# Tuning a minibinder against a HicB-like antitoxin

The target is the HicB-like antitoxin of toxin-antitoxin system domain-containing protein from Sulfurimonas.

Target sequence: MMKKQITKFYKIKELKNMQYIAFMHKEDDDYVAVVPDLGFTSSYGETFAKAVEMIKEAAELYCEDLKTLPKASTLEELLQRDDLDLEPNAIPQLIDVKIS

Starting binder sequence: QARPAEEFEALARKKVRGVIDYYFEDYPEISEEGQEELRRVVGEAVDEYFREHAGLAEFSARERVAFKEFFHRVVREAAREVR

Structure prediction before any mutation:
């Protein structure tokens, strides 16, 4: 039984943020953000910084009720997916998502 | 860049099915019957959403995000009832 390892794992999860990749693109006068690993959670803002702020909040809400946190895919893994439909001008942005 | 309403609706409905699958992977305790119920409830909500927005020829970026926010809210509410 890995009791000590399990306890350390739980403690680490309670204290850390998860990092997910958001894809940011500008459309019209807005910046749009999408997080594929979090069910394609989306937000927007009139500036890049505001869109980042809004997508962090949306991501935290998405994760609020989940029993298991989604895996955080690497950029290479995401770029191999054929269901993303990324805009040609999309920019990957690593976001910190607060857990609990 | 606005998307034609028919194109957005088709893409949205395809994405809805896939996004729900991500939710079930994270909450495997939801039974097959609960999964079916969740898909039915979400599908009805999405149908109503597009009926309420039938006057739009195109969906702007803000409108597409608003749909996604609505969809996630519906999934969360429905998931609480089937869990």
């Amino acid at each position: 039984m890995m009791k000590k390892q399990i306890t350390k794992f739980y403690k680490i999860k309670e204290l850390k943020n998860m990092q997910y990749i958001a894809f940011m693109h500008k459309e019209d006068d807005d910046y749009v953000a999408v997080v594929p690993d979090l069910g394609f959670t989306s937000s927007y803002g009139e500036t890049f910084a505001k869109a980042v702020e809004m997508i962090k909040e949306a991501a935290e809400l998405y994760c609020e009720d989940l029993k298991t946190l989604p895996k955080a895919s690497t950029l290479e893994e995401l770029l191999q997916r054929d269901d993303l439909d990324l805009e040609p001008n999309a920019i990957p942005q690593l976001i910190d998502v607060k857990i609990s | 860049q606005a998307r034609p309403a028919e194109e957005f609706e088709a893409l949205a409905r395809k994405k809805v099915r896939g996004v729900i699958d991500y939710y079930f992977e994270d909450y495997p305790e939801i039974s097959e019957e609960g999964q079916e119920e969740l898909r039915r409830v979400v599908g009805e909500a999405v149908d109503e959403y597009f009926r309420e927005h039938a006057g739009l020829a195109e969906f702007s970026a803000r409108e597409r995000v608003a749909f996604k926010e609505f969809f996630h809210r519906v999934v969360r509410e429905a998931a609480r009832e089937v869990r």

All structures and binding effects here are model predictions, so experiments might show something different.

## The binder's N-terminus

Q: Binder Gln1 hydrogen-bonds through its backbone to target Glu27. What does Gln1Gly do?

A: Predicted affinity rises, and this variant becomes the parent sequence, the basis for further changes. Glycine keeps the bond, which needs no side chain. Binder Lys15 gains a salt bridge to target Asp85, which may contribute.

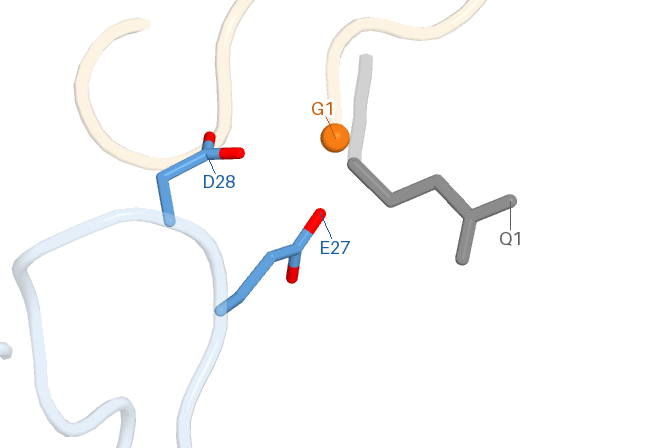
Gln1Gly near target Glu27 and Asp28, with the old side chain in gray, the new residue in orange and target residues in blue. These views use one predicted model apiece and draw its polar contacts as dashes; the text follows the consensus of the predictions, so the two can differ.

## The contact helices and adjoining loops

Q: Binder Tyr22 contacts target Phe40, Arg81 and Asp83, Tyr23 meets target Tyr62, Tyr27 rests on target Asp65 and Leu66, and Glu29 grazes target Lys67. How does Tyr22Phe + Tyr23Arg + Tyr27His + Glu29Ile fare?

A: It is predicted to impair binding severely. The binder cannot be placed reliably, so contacts offer no explanation.

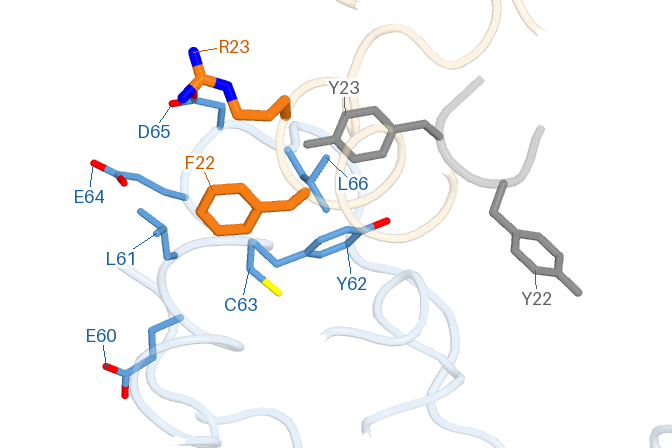
Tyr22Phe + Tyr23Arg, overlaid on the parent's pose near target Tyr62, Asp65 and Leu66.

Q: Binder Lys15 forms a salt bridge with target Asp85, Arg62 with target Asp30 and Glu46, and Arg80 with target Asp65, while Glu69 brushes target Ser42 and Ser43. What follows from Lys15Ser + Arg62Ile + Glu69Ile + Arg80Gln?

A: Predicted affinity falls sharply, with no dependable pose. Removing positive charges that face acidic residues is a plausible cause, though no change is isolated.

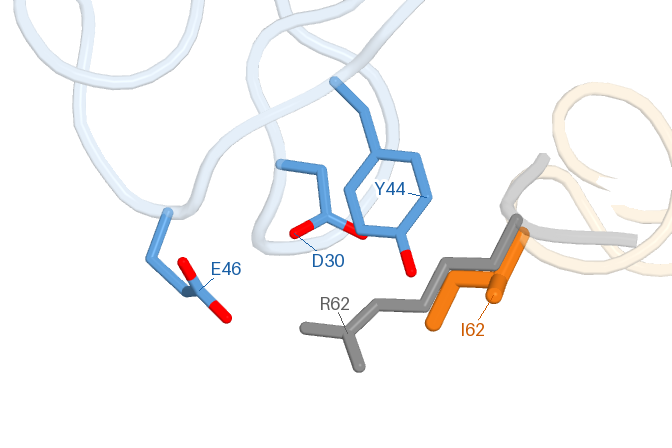
Arg62Ile, overlaid on the parent's pose beside target Asp30, Tyr44 and Glu46.

Q: Binder Gly1 and Arg64 engage target Glu27, Val65 sits on the target's Ser42–Tyr44 strand, and Val75 makes no lasting contact. What about Gly1Gln + Arg64Lys + Val65Ile + Val75Phe?

A: The combination is expected to reduce affinity greatly, and its placement is uncertain. Extra bulk against the strand is one possible reason.

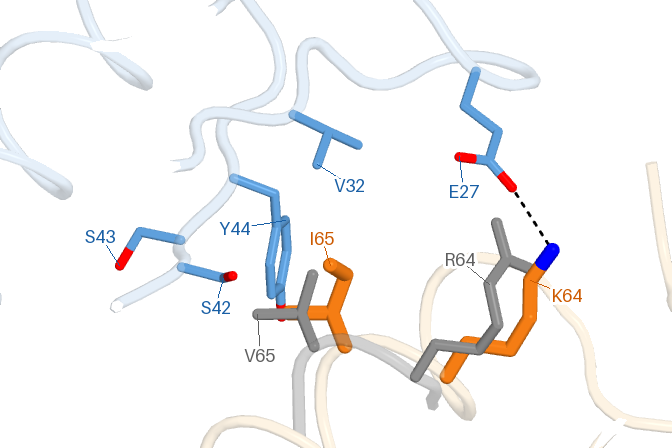
Arg64Lys + Val65Ile near target Glu27, Val32 and Ser42–Tyr44.

Q: Binder Glu29, in the loop after helix 1, only grazes target Lys67. Does Glu29Val alone matter?

A: It is predicted to be very harmful, leaving no reliable pose. So slight a contact does not explain this; perhaps a hydrophobic, branched residue distorts the loop.

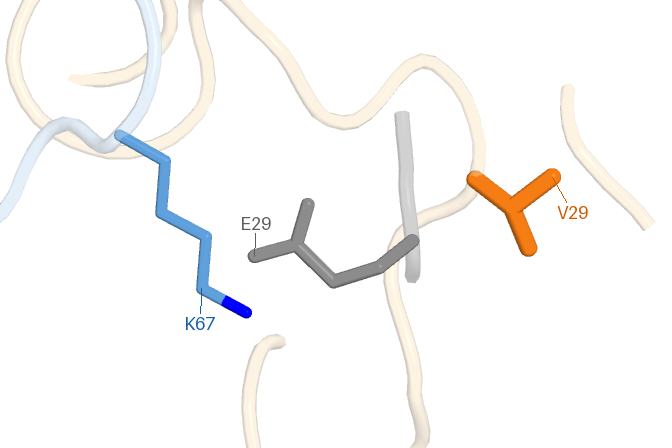
Glu29Val, overlaid on the parent's pose beside target Lys67.

Q: Binder Lys15, in helix 1, touches target Phe40, bonds to the Asp83 backbone and pairs with Asp85. With binder Glu29 still skimming target Lys67, what does Lys15Gln + Glu29Asp do?

A: It is expected to enhance affinity greatly and becomes the parent sequence. Gln15 keeps the Phe40 and Asp83 contacts without the salt bridge, and Asp29 has no stable partner. The binder shifts: its first three residues now hydrogen-bond to target Glu87, Glu27 and Asp85, while its Tyr22 loses bonds to target Arg81 and Asp83. This reseating may explain the gain, but neither change can be credited alone.

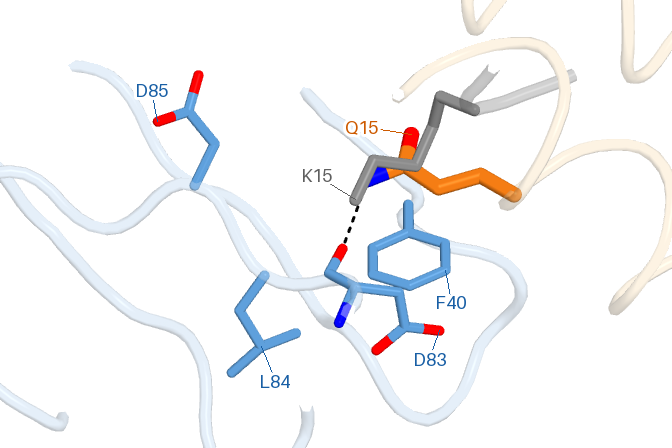
Lys15Gln among target Phe40, Asp83, Leu84 and Asp85.

Q: Binder Asp26, at the end of helix 1, lies against target Leu66 and hydrogen-bonds to target Lys67 and Thr68. What happens with Asp26Asn?

A: Predicted affinity is about the same, and the parent sequence stays. Asparagine preserves most of these contacts, suggesting that the charge is dispensable.

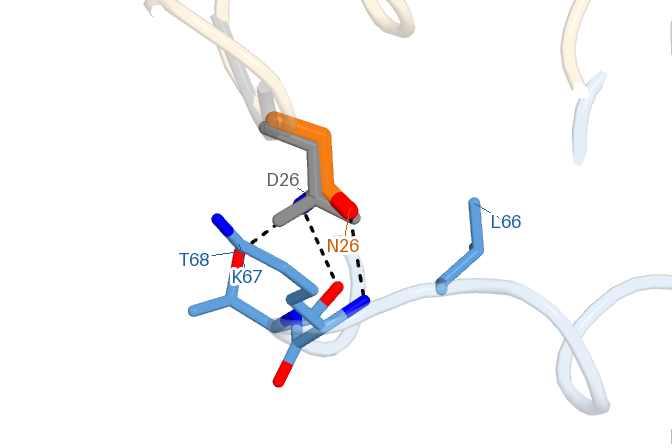
Asp26Asn beside target Leu66, Lys67 and Thr68.

Q: Binder Ser60, just before helix 3, lightly touches target Glu27. How does Ser60Arg fare?

A: It is predicted to be harmless but no improvement, and is not kept. Arginine only brushes target Glu27 and Asp28, probably too loosely for the opposite charges to help.

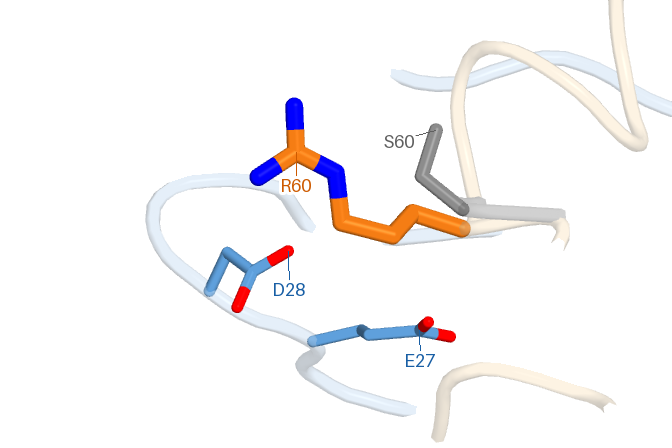
Ser60Arg near target Glu27 and Asp28.

## Along helix 1

Q: Binder Gln15 lies against target Phe40 and hydrogen-bonds to the backbone of target Asp83. What does Gln15Ile do?

A: Predicted affinity falls steeply. Isoleucine still meets Phe40, but its side chain cannot hydrogen-bond. The binder's new N-terminal bonds also disappear, although helix 3 gains contacts. A polar tip here may help hold the binder in position.

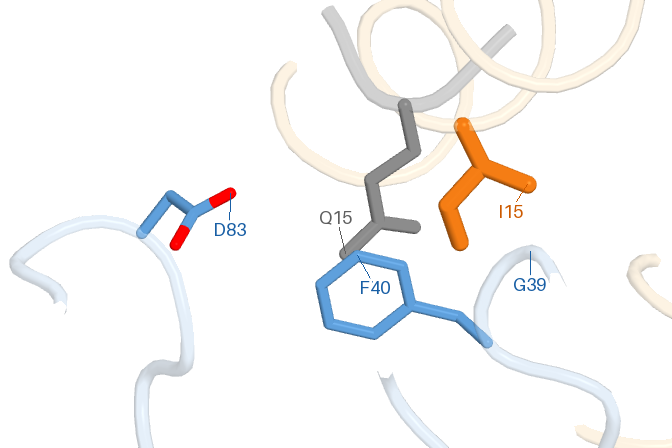
Gln15Ile beside target Gly39, Phe40 and Asp83.

Q: Binder Leu11 rests on target Asp83 and Asp85, while binder Tyr27 touches target Lys67 and bonds to the Asp65 backbone. What about Leu11Tyr + Tyr27Trp?

A: The pair is predicted to impair binding strongly. Tyr11 retains only Asp85, and Trp27 only Lys67. The same N-terminal bonds vanish, suggesting that one or both larger rings unseat the binder.

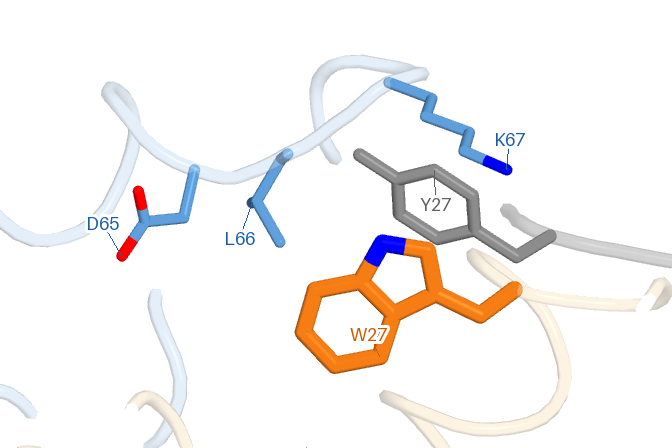
Tyr27Trp near target Asp65, Leu66 and Lys67.

## The target's Phe40–Tyr44 strand and its surroundings

Q: Binder Val65, in helix 3, sits against target Ser42, Ser43 and Tyr44. What is the effect of Val65Leu?

A: It is expected to reduce affinity greatly, and no trustworthy pose emerges. Since leucine is also hydrophobic, size or shape is the likely problem.

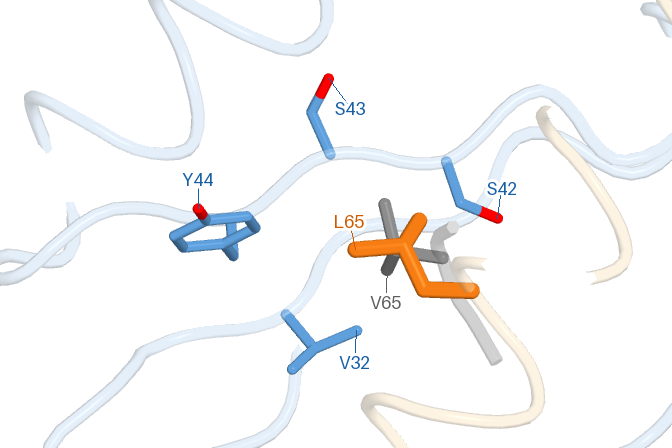
Val65Leu by target Val32 and Ser42–Tyr44.

Q: One turn along, binder Lys68 leans on target Phe40 and Ser42. How does Lys68Gln compare?

A: Predicted affinity hardly moves, and the change is not adopted. Glutamine touches the same residues, so packing may matter more here than charge.

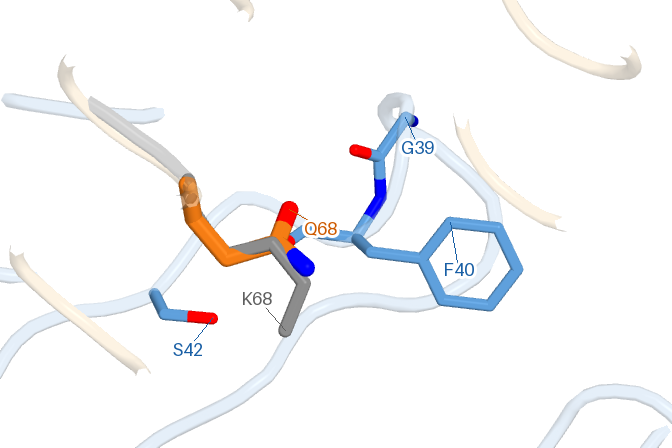
Lys68Gln beside target Gly39, Phe40 and Ser42.

Q: Binder Arg3 forms salt bridges with target Asp85 and Glu87, and binder Glu69 skims target Ser42. What does Arg3Ile + Glu69Ile do?

A: It is predicted to be harmful. Ile3 loses steady contact, while Ile69 still skims Ser42. The lost charge pairing is the likelier cause, though neither change is tested alone.

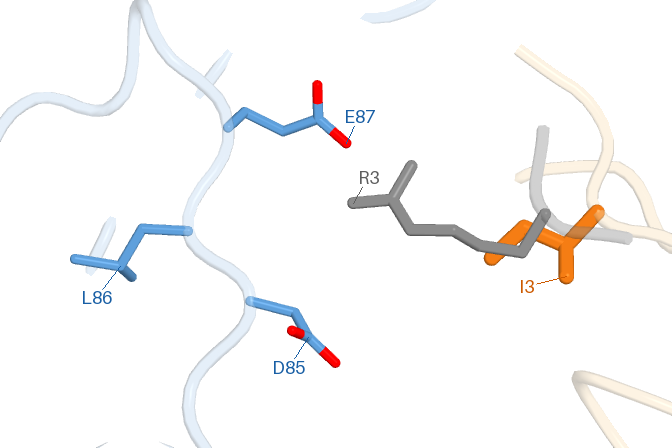
Arg3Ile near target Asp85, Leu86 and Glu87.

Q: Binder Gly1 bonds to target Glu87, Tyr22 contacts target Leu66, Thr68 and Pro70, Ala61 meets target Glu27, and Val65 covers the strand. What follows from Gly1Arg + Tyr22Leu + Ala61Asn + Val65Gln?

A: Predicted affinity falls a long way, and the binder's position is unresolved. This fits a need for valine at binder position 65, but the other changes may contribute.

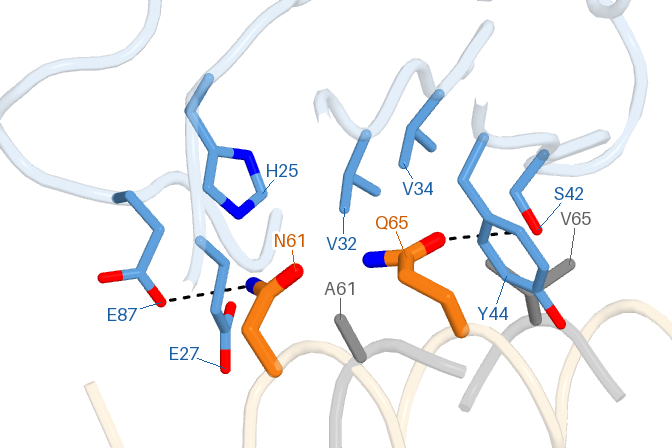
Ala61Asn + Val65Gln near target Glu27, Val32, Ser42 and Tyr44.

Q: Binder Tyr22 and Asp26 hydrogen-bond to target Thr68, Lys68 meets target Phe40 and Ser42, and His72 contacts target Gly39, Thr41 and Tyr62. How does Tyr22Thr + Asp26Asn + Lys68Tyr + His72Asn fare?

A: It is predicted to improve binding and becomes the parent sequence. Thr22 loses steady contact, Asn26 holds target Thr68, Tyr68 lies on target Phe40 and Ser42, and Asn72 hydrogen-bonds to target Thr41 while touching Tyr62. Binder Val19 also gains contact with target Phe40. A better fit around the strand may be responsible, but the gain belongs to the whole set.

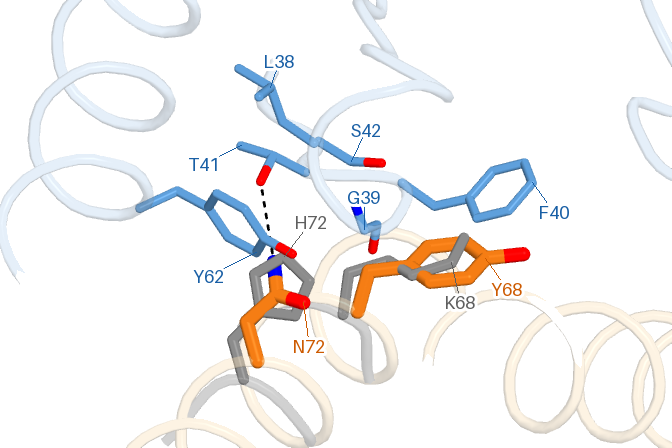
Lys68Tyr + His72Asn beside target Phe40, Thr41, Ser42 and Tyr62.

Q: Binder Leu11 touches target Asp83 and Asp85, Gln15 target Phe40 and Asp83, Ala61 target Glu27, and Arg62 target Asp30 and Tyr44. What about Leu11Lys + Gln15Leu + Ala61Leu + Arg62Gly?

A: The variant is predicted to be very harmful and cannot be placed with confidence. Removing Gln15's hydrogen bond and Arg62's salt bridge could both matter.

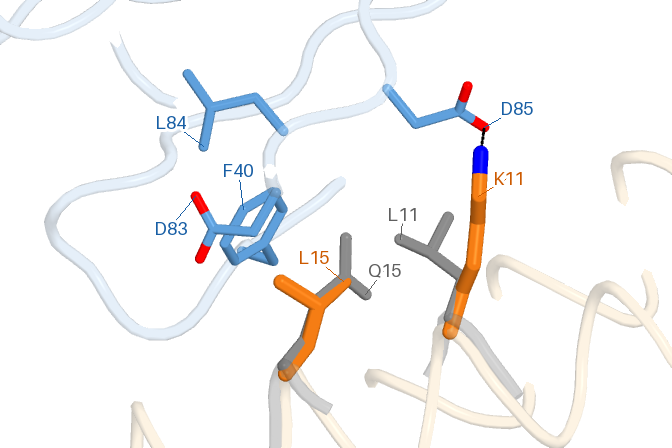
Leu11Lys + Gln15Leu near target Phe40 and Asp83–Asp85.

Q: Binder Val19, in helix 1, rests on target Gly39 and Phe40. What does Val19Arg do?

A: It is expected to reduce affinity sharply. Arginine instead touches and hydrogen-bonds to target Tyr62, which apparently cannot replace valine's compact, nonpolar fit.

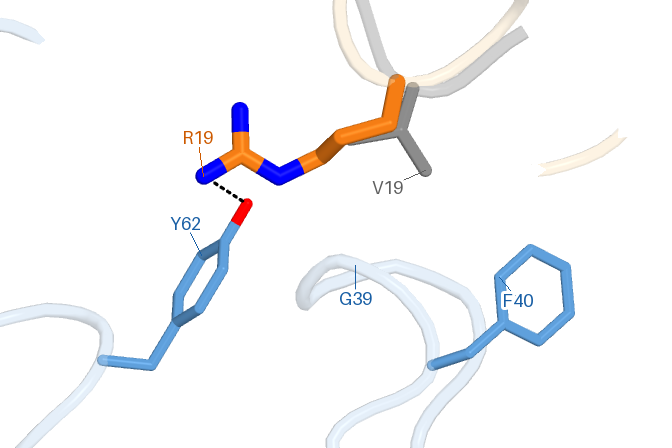
Val19Arg among target Gly39, Phe40 and Tyr62.

## The whole interface

The best design carries Gln1Gly + Lys15Gln + Tyr22Thr + Asp26Asn + Glu29Asp + Lys68Tyr + His72Asn. It is predicted to bind far better than the start, with a confidently modelled interface.

Final binder sequence: GARPAEEFEALARKQVRGVIDTYFENYPDISEEGQEELRRVVGEAVDEYFREHAGLAEFSARERVAFYEFFNRVVREAAREVR

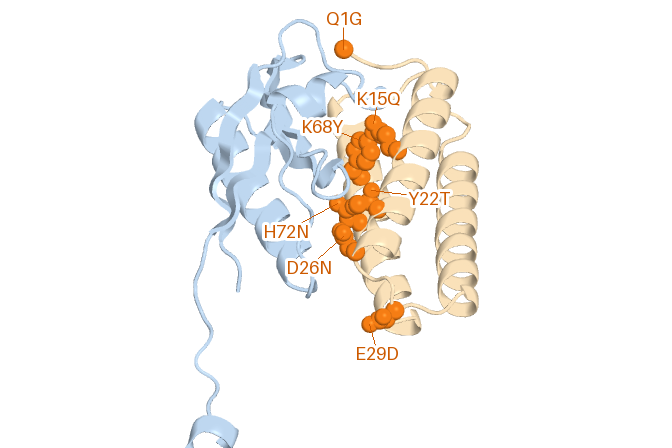
The final complex, with the target in pale blue, the binder in pale orange and side chains that differ from the start as orange spheres.

The predictions favor close packing along target Gly39–Tyr44. On the binder, that means compact valines at 19 and 65 and a side chain at 15, such as glutamine, that both packs and hydrogen-bonds. Binder Tyr68 and Asn72 suit this surface as part of a combination, while Asn26 and Tyr27 hold the target loop around Thr68.

Around this center, the models favor keeping binder Arg3, Lys14, Arg62, Arg64 and Arg80 opposite acidic target residues, along with glycine at binder position 1 and an acidic residue at 29. They argue against hydrophobic residues at 15 or 29, arginine at 19 and larger side chains at 65. On the weaker evidence of combined changes, they also discourage enlarging 11 and 27 together or removing the salt-bridging arginines.